The binder covers a largely helical patch of bacterial arsenate reductase. One target helix offers glutamine and asparagine side chains beside a valine, while another, near the end of the chain, mixes acidic residues with amides and hydrophobic groups. The binder is a helical minibinder of 79 residues that meets this surface with its first and third helices.

Target sequence: MKIYHNPKCSKSRQAKQVLDQNNINYDTHLYLDNPLSVKEIKELLTKLKLSITDIIRTKEDLWKENFKDKEFTDSQLIEIVAQNPKLLERPIIEHNDFAVVARSDEKIQEILNTY

Starting binder sequence: DMFIRMGKAMIKVAKRLLARYGGKMGPPNARAVQALINRLESLYRQLQAAKSEAERKRIYAEMIITRRMINRIVRPFMQ

Predicted starting complex, target first:
Amino acid sequence: MKIYHNPKCSKSRQAKQVLDQNNINYDTHLYLDNPLSVKEIKELLTKLKLSITDIIRTKEDLWKENFKDKEFTDSQLIEIVAQNPKLLERPIIEHNDFAVVARSDEKIQEILNTY
Amino acid sequence: DMFIRMGKAMIKVAKRLLARYGGKMGPPNARAVQALINRLESLYRQLQAAKSEAERKRIYAEMIITRRMINRIVRPFMQ
């Protein structure tokens, strides 16, 4: 199991606490320090069963100032997120062929059910 | 309280699994999952009534075991 983590995000910290309380062995990926490649984002989207638009943080000033009101293909959006890791929604938890955006108790429980 | 939040989520997700896969898993498996959900609900009531952190942790550990029993029954039918 792996968590894509931002230590400054309260929901990301809460998700880690839940994994610890469930005695889960997991790796932590600090995606702001080690950004995901285009390939890694595509693989993650397959596990999430989501489109790139579902995992972009469109309320970020970075998005509003540079990308809002422009039209992009999914491939272009994936490249944008690879180049701008702050735009990735967090936390994301993956295990085997499954992943969730772990921002709710129910989503965290869903990925725990795969362990 | 994290235990209360996670216990509640555990029951909600277990009920969704039964609703979604109950037909696929057949009546004996669906009944077994329902019985384990009933046990989760009983443990959750004990969790809510617990007066110490040690007691909550112990009850939550039993809930984890029960959840894993549900997952073992359901997982083959999830693909």
């Amino acid at each position: 199991m792996k968590i894509y983590h931002n230590p400054k995000c309260s929901k990301s910290r809460q998700a880690k606490q839940v994994l610890d309380q469930n005695n889960i062995n997991y790796d932590t990926h600090l995606y702001l320090d080690n950004p995901l490649s285009v390939k890694e984002i595509k693989e993650l989207l397959t596990k999430l069963k989501l489109s790139i638009t579902d995992i972009i943080r469109t309320k970020e000033d970075l998005w509003k100032e540079n990308f809002k009101d422009k039209e992009f293909t999914d491939s272009q959006l994936i490249e944008i997120v690879a180049q701008n890791p702050k735009l990735l929604e967090r936390p994301i938890i993956e295990h085997n062929d499954f992943a969730v955006v772990a921002r709710s108790d129910e989503k965290i429980q869903e990925i725990l059910n795969t362990y | 309280d994290m235990f209360i939040r996670m216990g509640k989520a555990m029951i909600k997700v277990a009920k969704r699994l039964l609703a979604r896969y109950g037909g696929k898993m057949g009546p004996p498996n669906a009944r077994a999952v329902q019985a384990l959900i009933n046990r989760l609900e009983s443990l959750y009531r004990q969790l809510q009534a617990a007066k110490s952190e040690a007691e909550r942790k112990r009850i939550y550990a039993e809930m984890i075991i029960t959840r894993r029993m549900i997952n073992r029954i359901v997982r083959p039918f999830m693909q």

All structures and changes in binding described here come from computation, not from measurement.

## Variant 1: position 61

Does mutating the binder's Ala61 to Asp weaken or strengthen its grip on the target?

It strengthens the predicted grip. Ala61, in the third helix, has no consistent contact with the target, and the aspartate only grazes target Gln21. The clearer change is a helical turn away, where binder Lys57 gains hydrogen bonds to the side chain and backbone of that glutamine. The aspartate may help by holding the oppositely charged lysine in position. This variant becomes the best design so far.

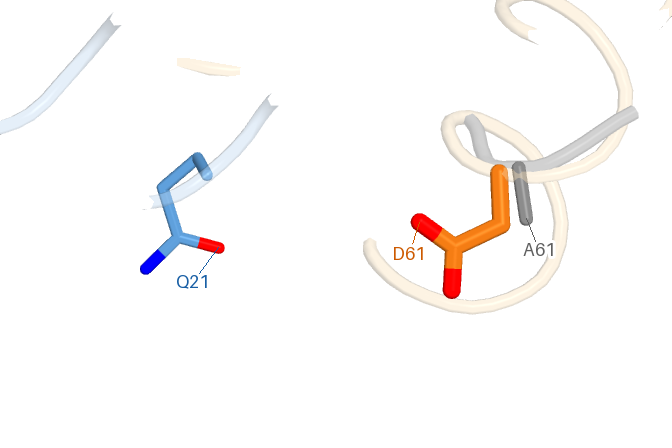
Ala61 to Asp beside target Gln21, with the old side chain in gray, the new one in orange and the target residue in blue. Here and below, any dashes link polar atoms that lie close in one sampled model; the text follows the consensus of the predictions, so the two can differ.

## Variant 2: position 17

Would ordering Leu17 to His give a better binder than the best design so far?

No, it gives an equivalent binder in the prediction. Either side chain at this first-helix position merely brushes target Asn113. Binder Arg75 gains a hydrogen bond to that residue's backbone, while binder Lys57 loses its bond to the side chain of target Gln21, and these changes may offset each other. Leu17 stays.

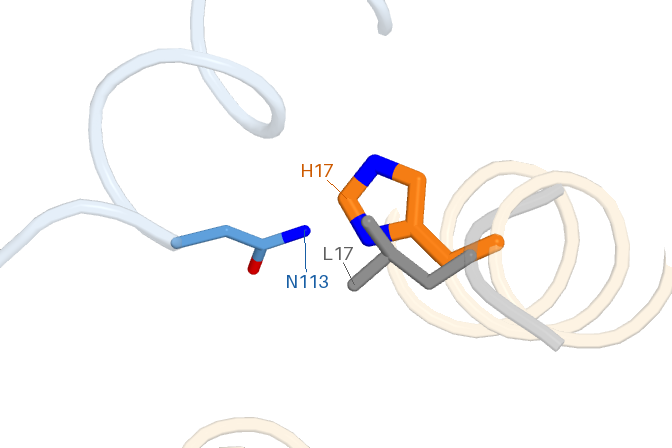
Leu17 to His, shown with target Asn113.

## Variant 3: position 57

Is Lys57 to Gln a favourable change for binding the target?

No, it is predicted to be highly unfavourable. From the third helix, the lysine hydrogen-bonds to the backbone and side chain of target Gln21. Glutamine keeps only the side-chain bond, and it lacks the positive charge that could pair with binder Asp61. A new hydrogen bond from binder Asn71 to target Asn113 apparently cannot compensate. Lys57 is kept.

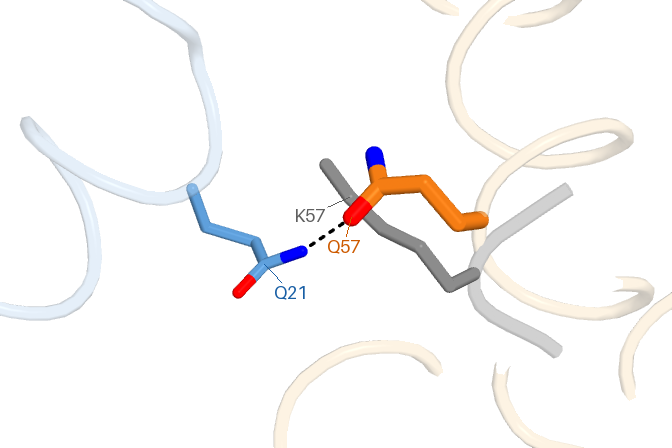
Lys57 to Gln, shown with target Gln21.

## Variant 4: position 13

Briefly, what does Val13 to Arg do to binding?

It impairs predicted binding. This first-helix valine nestles against target Glu106, Gln109 and Glu110. Arginine might seem suited to such acidic neighbours, but it forms no salt bridge and loses touch with Glu106, while binder Lys12 loses its salt bridge to the same glutamate. Farther away, binder Lys57 loses a hydrogen bond to target Gln21. A compact side chain probably fits better, and Val13 stays.

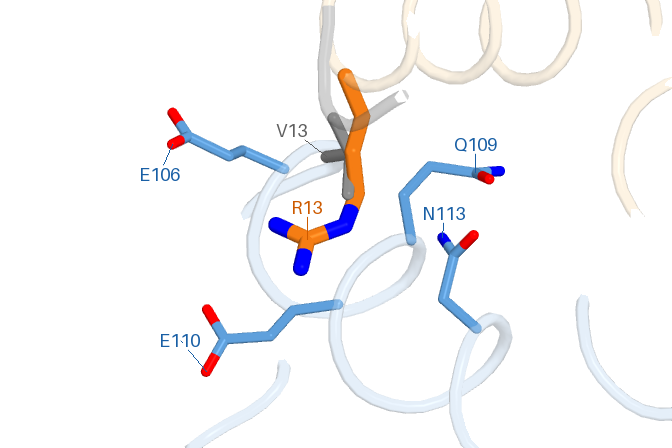
Val13 to Arg among target Glu106, Gln109, Glu110 and Asn113.

## Variant 5: position 60

Does Tyr60 to Arg leave binding unchanged?

No, computed binding goes down sharply. The tyrosine, in the third helix, rests against target Asn22 and hydrogen-bonds to it. Arginine gives up that partner and bonds to target Gln21, while binder Lys57 loses its own bonds to that glutamine. The flexible, charged chain seems both to replace the ring poorly and to disturb its neighbour. Tyr60 is retained.

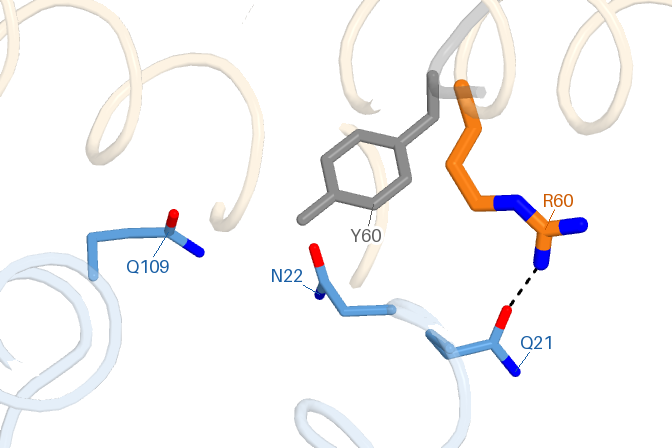
Tyr60 to Arg, shown with target Gln21, Asn22 and Gln109.

## Variant 6: position 6

How does binding shift, if at all, with the Met6 to Gln variant?

It shifts upward in the prediction. Methionine in the first helix lies against target Val18 and Asp105. Glutamine, of similar length, preserves that packing and adds hydrogen bonds to target Asp105 and Gln109, so its amide probably suits this partly polar spot better. Binder Leu17 also settles against target Asn113, and binder Asn71 bonds to that asparagine. Gln6 joins Asp61 in the best design so far.

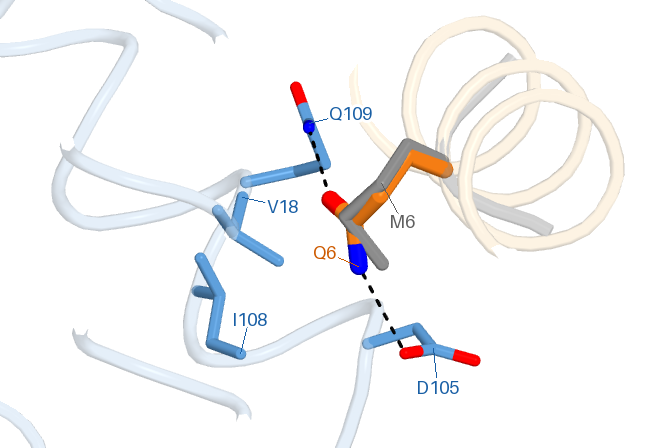
Met6 to Gln among target Val18, Asp105, Ile108 and Gln109.

## Variant 7: position 60

Does Tyr60 to Trp weaken or strengthen the binder's grip?

It greatly weakens the modelled grip. Tryptophan is aromatic too, but it loses the tyrosine's packing and hydrogen bond with target Asn22 and bonds instead to the backbone of target Gln21. Binder Gln6 switches its hydrogen bonds from target Asp105 and Gln109 to Gln21 and Asn22, and binder Met10 comes away from target Gln109. The larger ring appears to unsettle the surrounding interface, so Tyr60 stays.

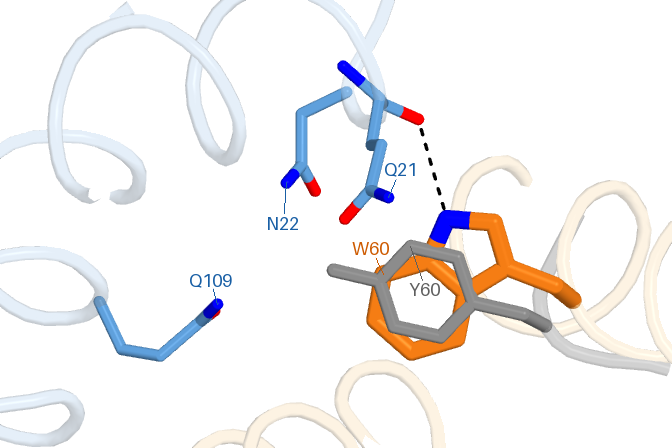
Tyr60 to Trp, shown with target Gln21, Asn22 and Gln109.

## Variant 8: position 67

Would Arg67 to Gln give a better binder than the best design so far?

Yes, a better binder is predicted. The third-helix arginine hydrogen-bonds to target Asn22 and leans on target Leu112 and Asn113, whereas the shorter glutamine bonds to target Gln109 and Asn113. Nearby, binder Arg68 comes to rest on target Tyr115, and binder Asn71 trades its bond to target Asn113 for one to the Leu112 backbone. The smaller amide may let this helix seat more comfortably. Gln67 is carried forward with Gln6 and Asp61.

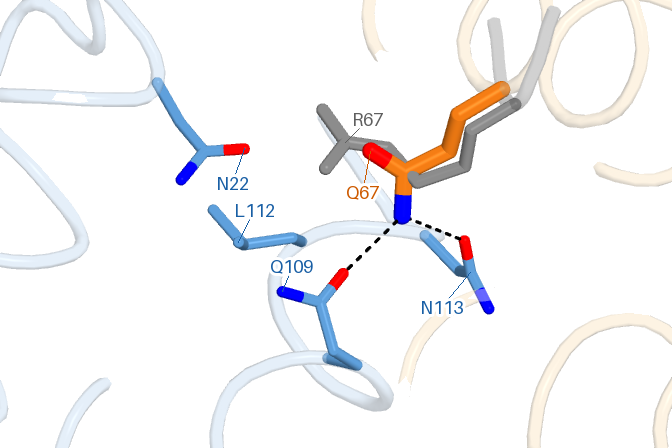
Arg67 to Gln among target Asn22, Gln109, Leu112 and Asn113.

## Variant 9: position 57

Is Lys57 to Tyr a favourable change for binding?

No, the prediction is strongly unfavourable. In the best design so far, the lysine only skims target Gln21, and tyrosine makes no lasting contact. Binder Asn71 also loses its bond to the backbone of target Leu112. These small changes do not fully explain so large a drop, although tyrosine, like glutamine before it, removes the positive charge near binder Asp61. Lys57 stays.

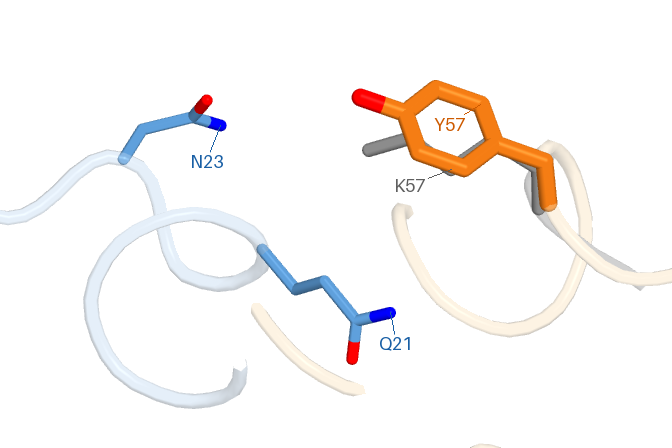
Lys57 to Tyr, shown with target Gln21 and Asn23.

## Variant 10: position 3

In short, how does Phe3 to Ile affect binding?

It has no appreciable predicted effect. The phenylalanine, near the start of the first helix, lies against target Gln21, which isoleucine scarcely reaches. The ring's contact therefore seems to contribute little. With nothing gained, Phe3 is kept.

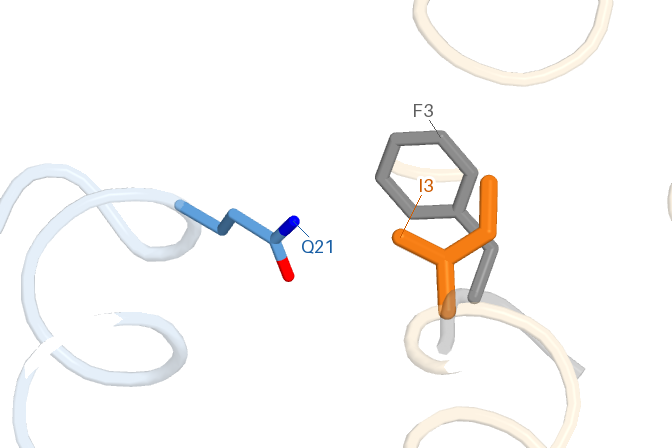
Phe3 to Ile beside target Gln21.

## Variant 11: position 16

Does Arg16 to Met leave binding unchanged?

Yes, predicted binding is essentially unchanged. The first-helix arginine forms salt bridges with target Glu106 and Glu110, while methionine simply rests against Glu110. Binder Ala9 also loses contact with target Glu106. Salt bridges on a protein surface often yield little net benefit because water competes for the charges, which may be the case here. Arg16 stays.

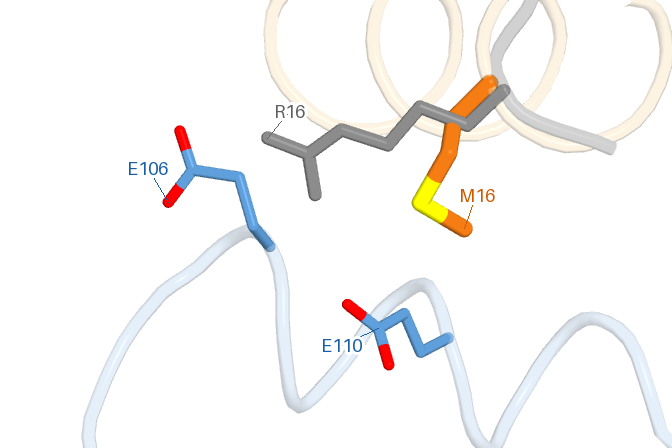
Arg16 to Met, shown with target Glu106 and Glu110.

## Variant 12: position 12

Which way does binding shift, if at all, with Lys12 to Thr?

It shows no real shift in the prediction. The lysine, also in the first helix, lies along target Glu106 and forms a salt bridge with it, whereas the short threonine makes only glancing contact. This charge pair also looks dispensable, at least while binder Arg16 is present. Lys12 is retained.

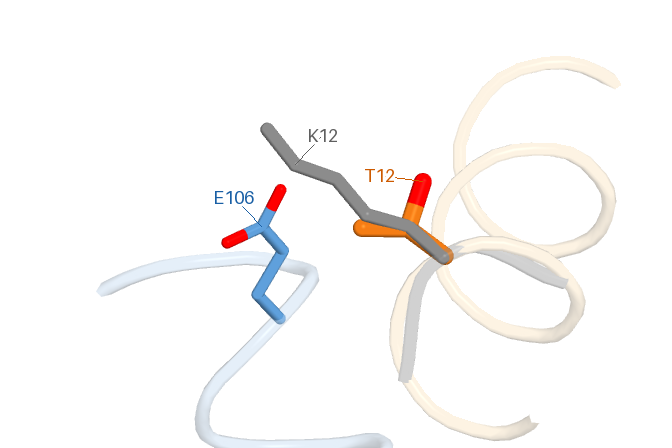
Lys12 to Thr beside target Glu106.

## Variant 13: position 6

Does Gln6 to Ser weaken or strengthen the grip on the target?

Neither, as the computed grip is about the same. Serine gives up the glutamine's packing against target Val18 and Asp105 and its hydrogen bonds to target Asp105 and Gln109, but bonds to target Gln21 instead. Together with the methionine result, this suggests that a polar group able to hydrogen-bond matters more than its particular partner. Gln6 stays.

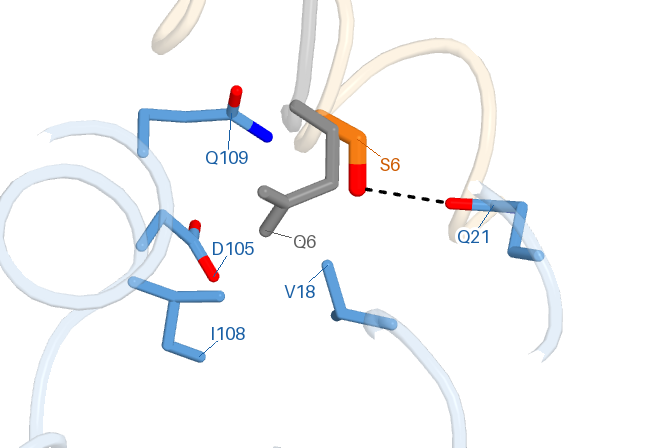
Gln6 to Ser among target Val18, Gln21, Asp105, Ile108 and Gln109.

## Variant 14: position 68

Would ordering Arg68 to Ser give a better binder than the best design so far?

No, a much worse binder is expected. From the third helix, arginine hydrogen-bonds to the backbone of target Asn22 and lies against target Tyr115, linking separate stretches of the target chain. Serine, presumably too short, holds on to neither. Binder Asn71 also loses its bond to the backbone of target Leu112. Arg68 is kept.

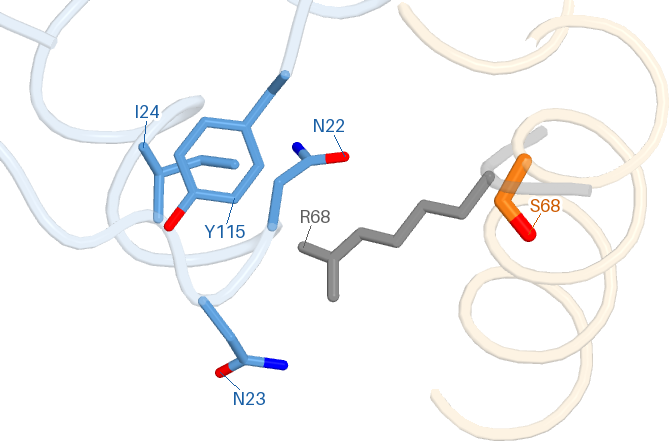
Arg68 to Ser, shown with target Asn22, Asn23, Ile24 and Tyr115.

## Variant 15: position 78

Is Met78 to Val a favourable mutation for binding the target?

No, it is predicted to be unfavourable. This residue sits in a loop at the binder's end, and either side chain contacts target Phe98. Binder Asn71 moves its hydrogen bond from the backbone of target Leu112 to target Asn113. The contacts leave the cause uncertain, but flexible methionine may fit the ring better than short, branched valine. Met78 stays.

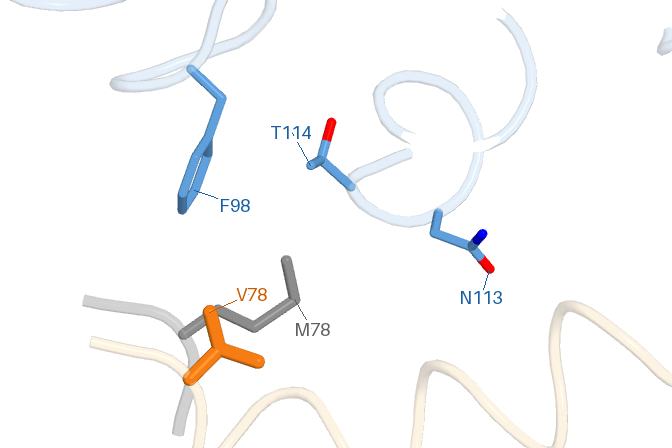
Met78 to Val, shown with target Phe98, Asn113 and Thr114.

## Variant 16: position 68

Briefly, what does Arg68 to Leu mean for binding?

It severely impairs modelled binding. Leucine keeps neither the bond to the backbone of target Asn22 nor the contact with target Tyr115, and binder Met10 parts from target Gln109. Hydrophobic bulk alone seems no substitute for the arginine's reach and polar tip, so Arg68 remains.

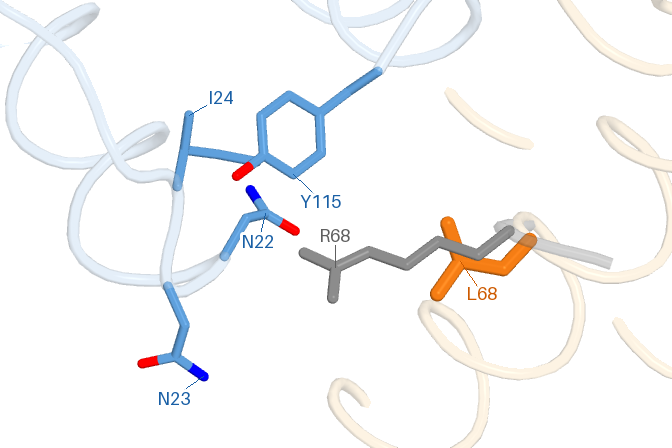
Arg68 to Leu, shown with target Asn22, Asn23, Ile24 and Tyr115.

## Variant 17: position 68

Does Arg68 to Tyr leave binding unchanged?

No, predicted binding falls steeply. Although tyrosine is large and can donate a hydrogen bond, it makes none to the backbone of target Asn22 and only grazes target Tyr115. Binder Arg5 and Ala9 lose packing against target Asp105 and Glu106, respectively, and binder Asn71 loses its bond to the backbone of target Leu112. A rigid ring probably cannot follow the arginine's path. Arg68 stays.

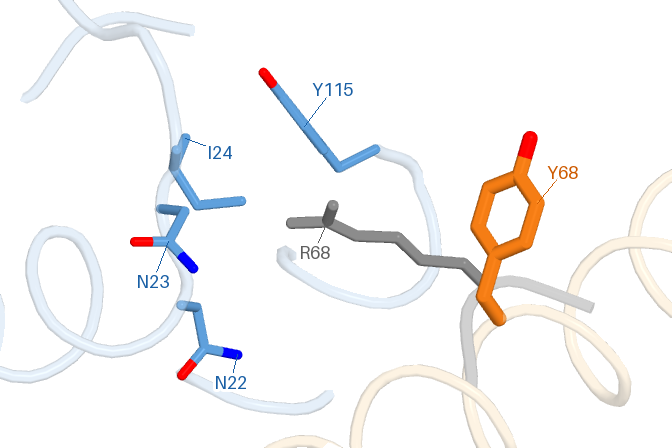
Arg68 to Tyr, shown with target Asn22, Asn23, Ile24 and Tyr115.

## The best design overall

The best design combines Met6 to Gln, Ala61 to Asp and Arg67 to Gln. It is predicted to bind far better than the starting design, and its interface is modelled with confidence.

Final binder sequence: DMFIRQGKAMIKVAKRLLARYGGKMGPPNARAVQALINRLESLYRQLQAAKSEAERKRIYDEMIITQRMINRIVRPFMQ

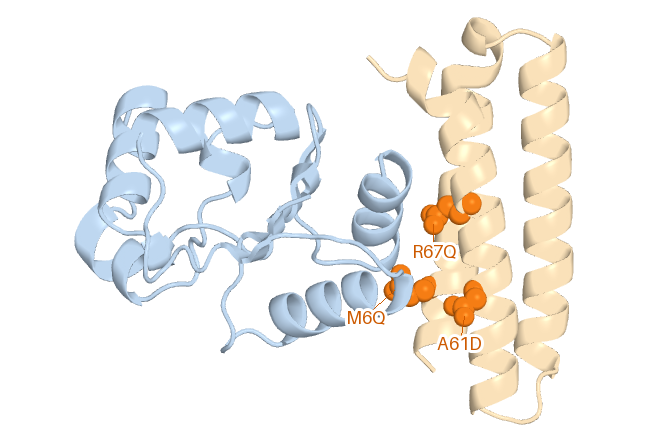
The whole final complex, with the target in pale blue, the binder in pale orange and the mutated side chains Gln6, Asp61 and Gln67 as orange spheres.

## What this target wants from a binder

The predictions favour an interface anchored by the binder's third helix, with well-placed hydrogen bonds to the target's amides and backbone. They call for tyrosine at binder position 60 against target Asn22, arginine at 68 spanning target Asn22 and Tyr115, and glutamine at 67 facing target Gln109 and Asn113. Near target Gln21 they favour binder Lys57 and Asp61, possibly as a charge pair.

Elsewhere on the binder, they favour a polar side chain such as glutamine or serine at position 6, compact valine at 13, and methionine at 78 against target Phe98. Binder positions 3, 12, 16 and 17 each tolerate the single mutation tried, even where it removes a salt bridge.

The predictions argue against replacing binder Lys57, Tyr60 or Arg68, even with side chains that share some of their chemistry. They also discourage shortening binder Met78 to valine, or placing arginine at position 13 simply because the target surface there is acidic.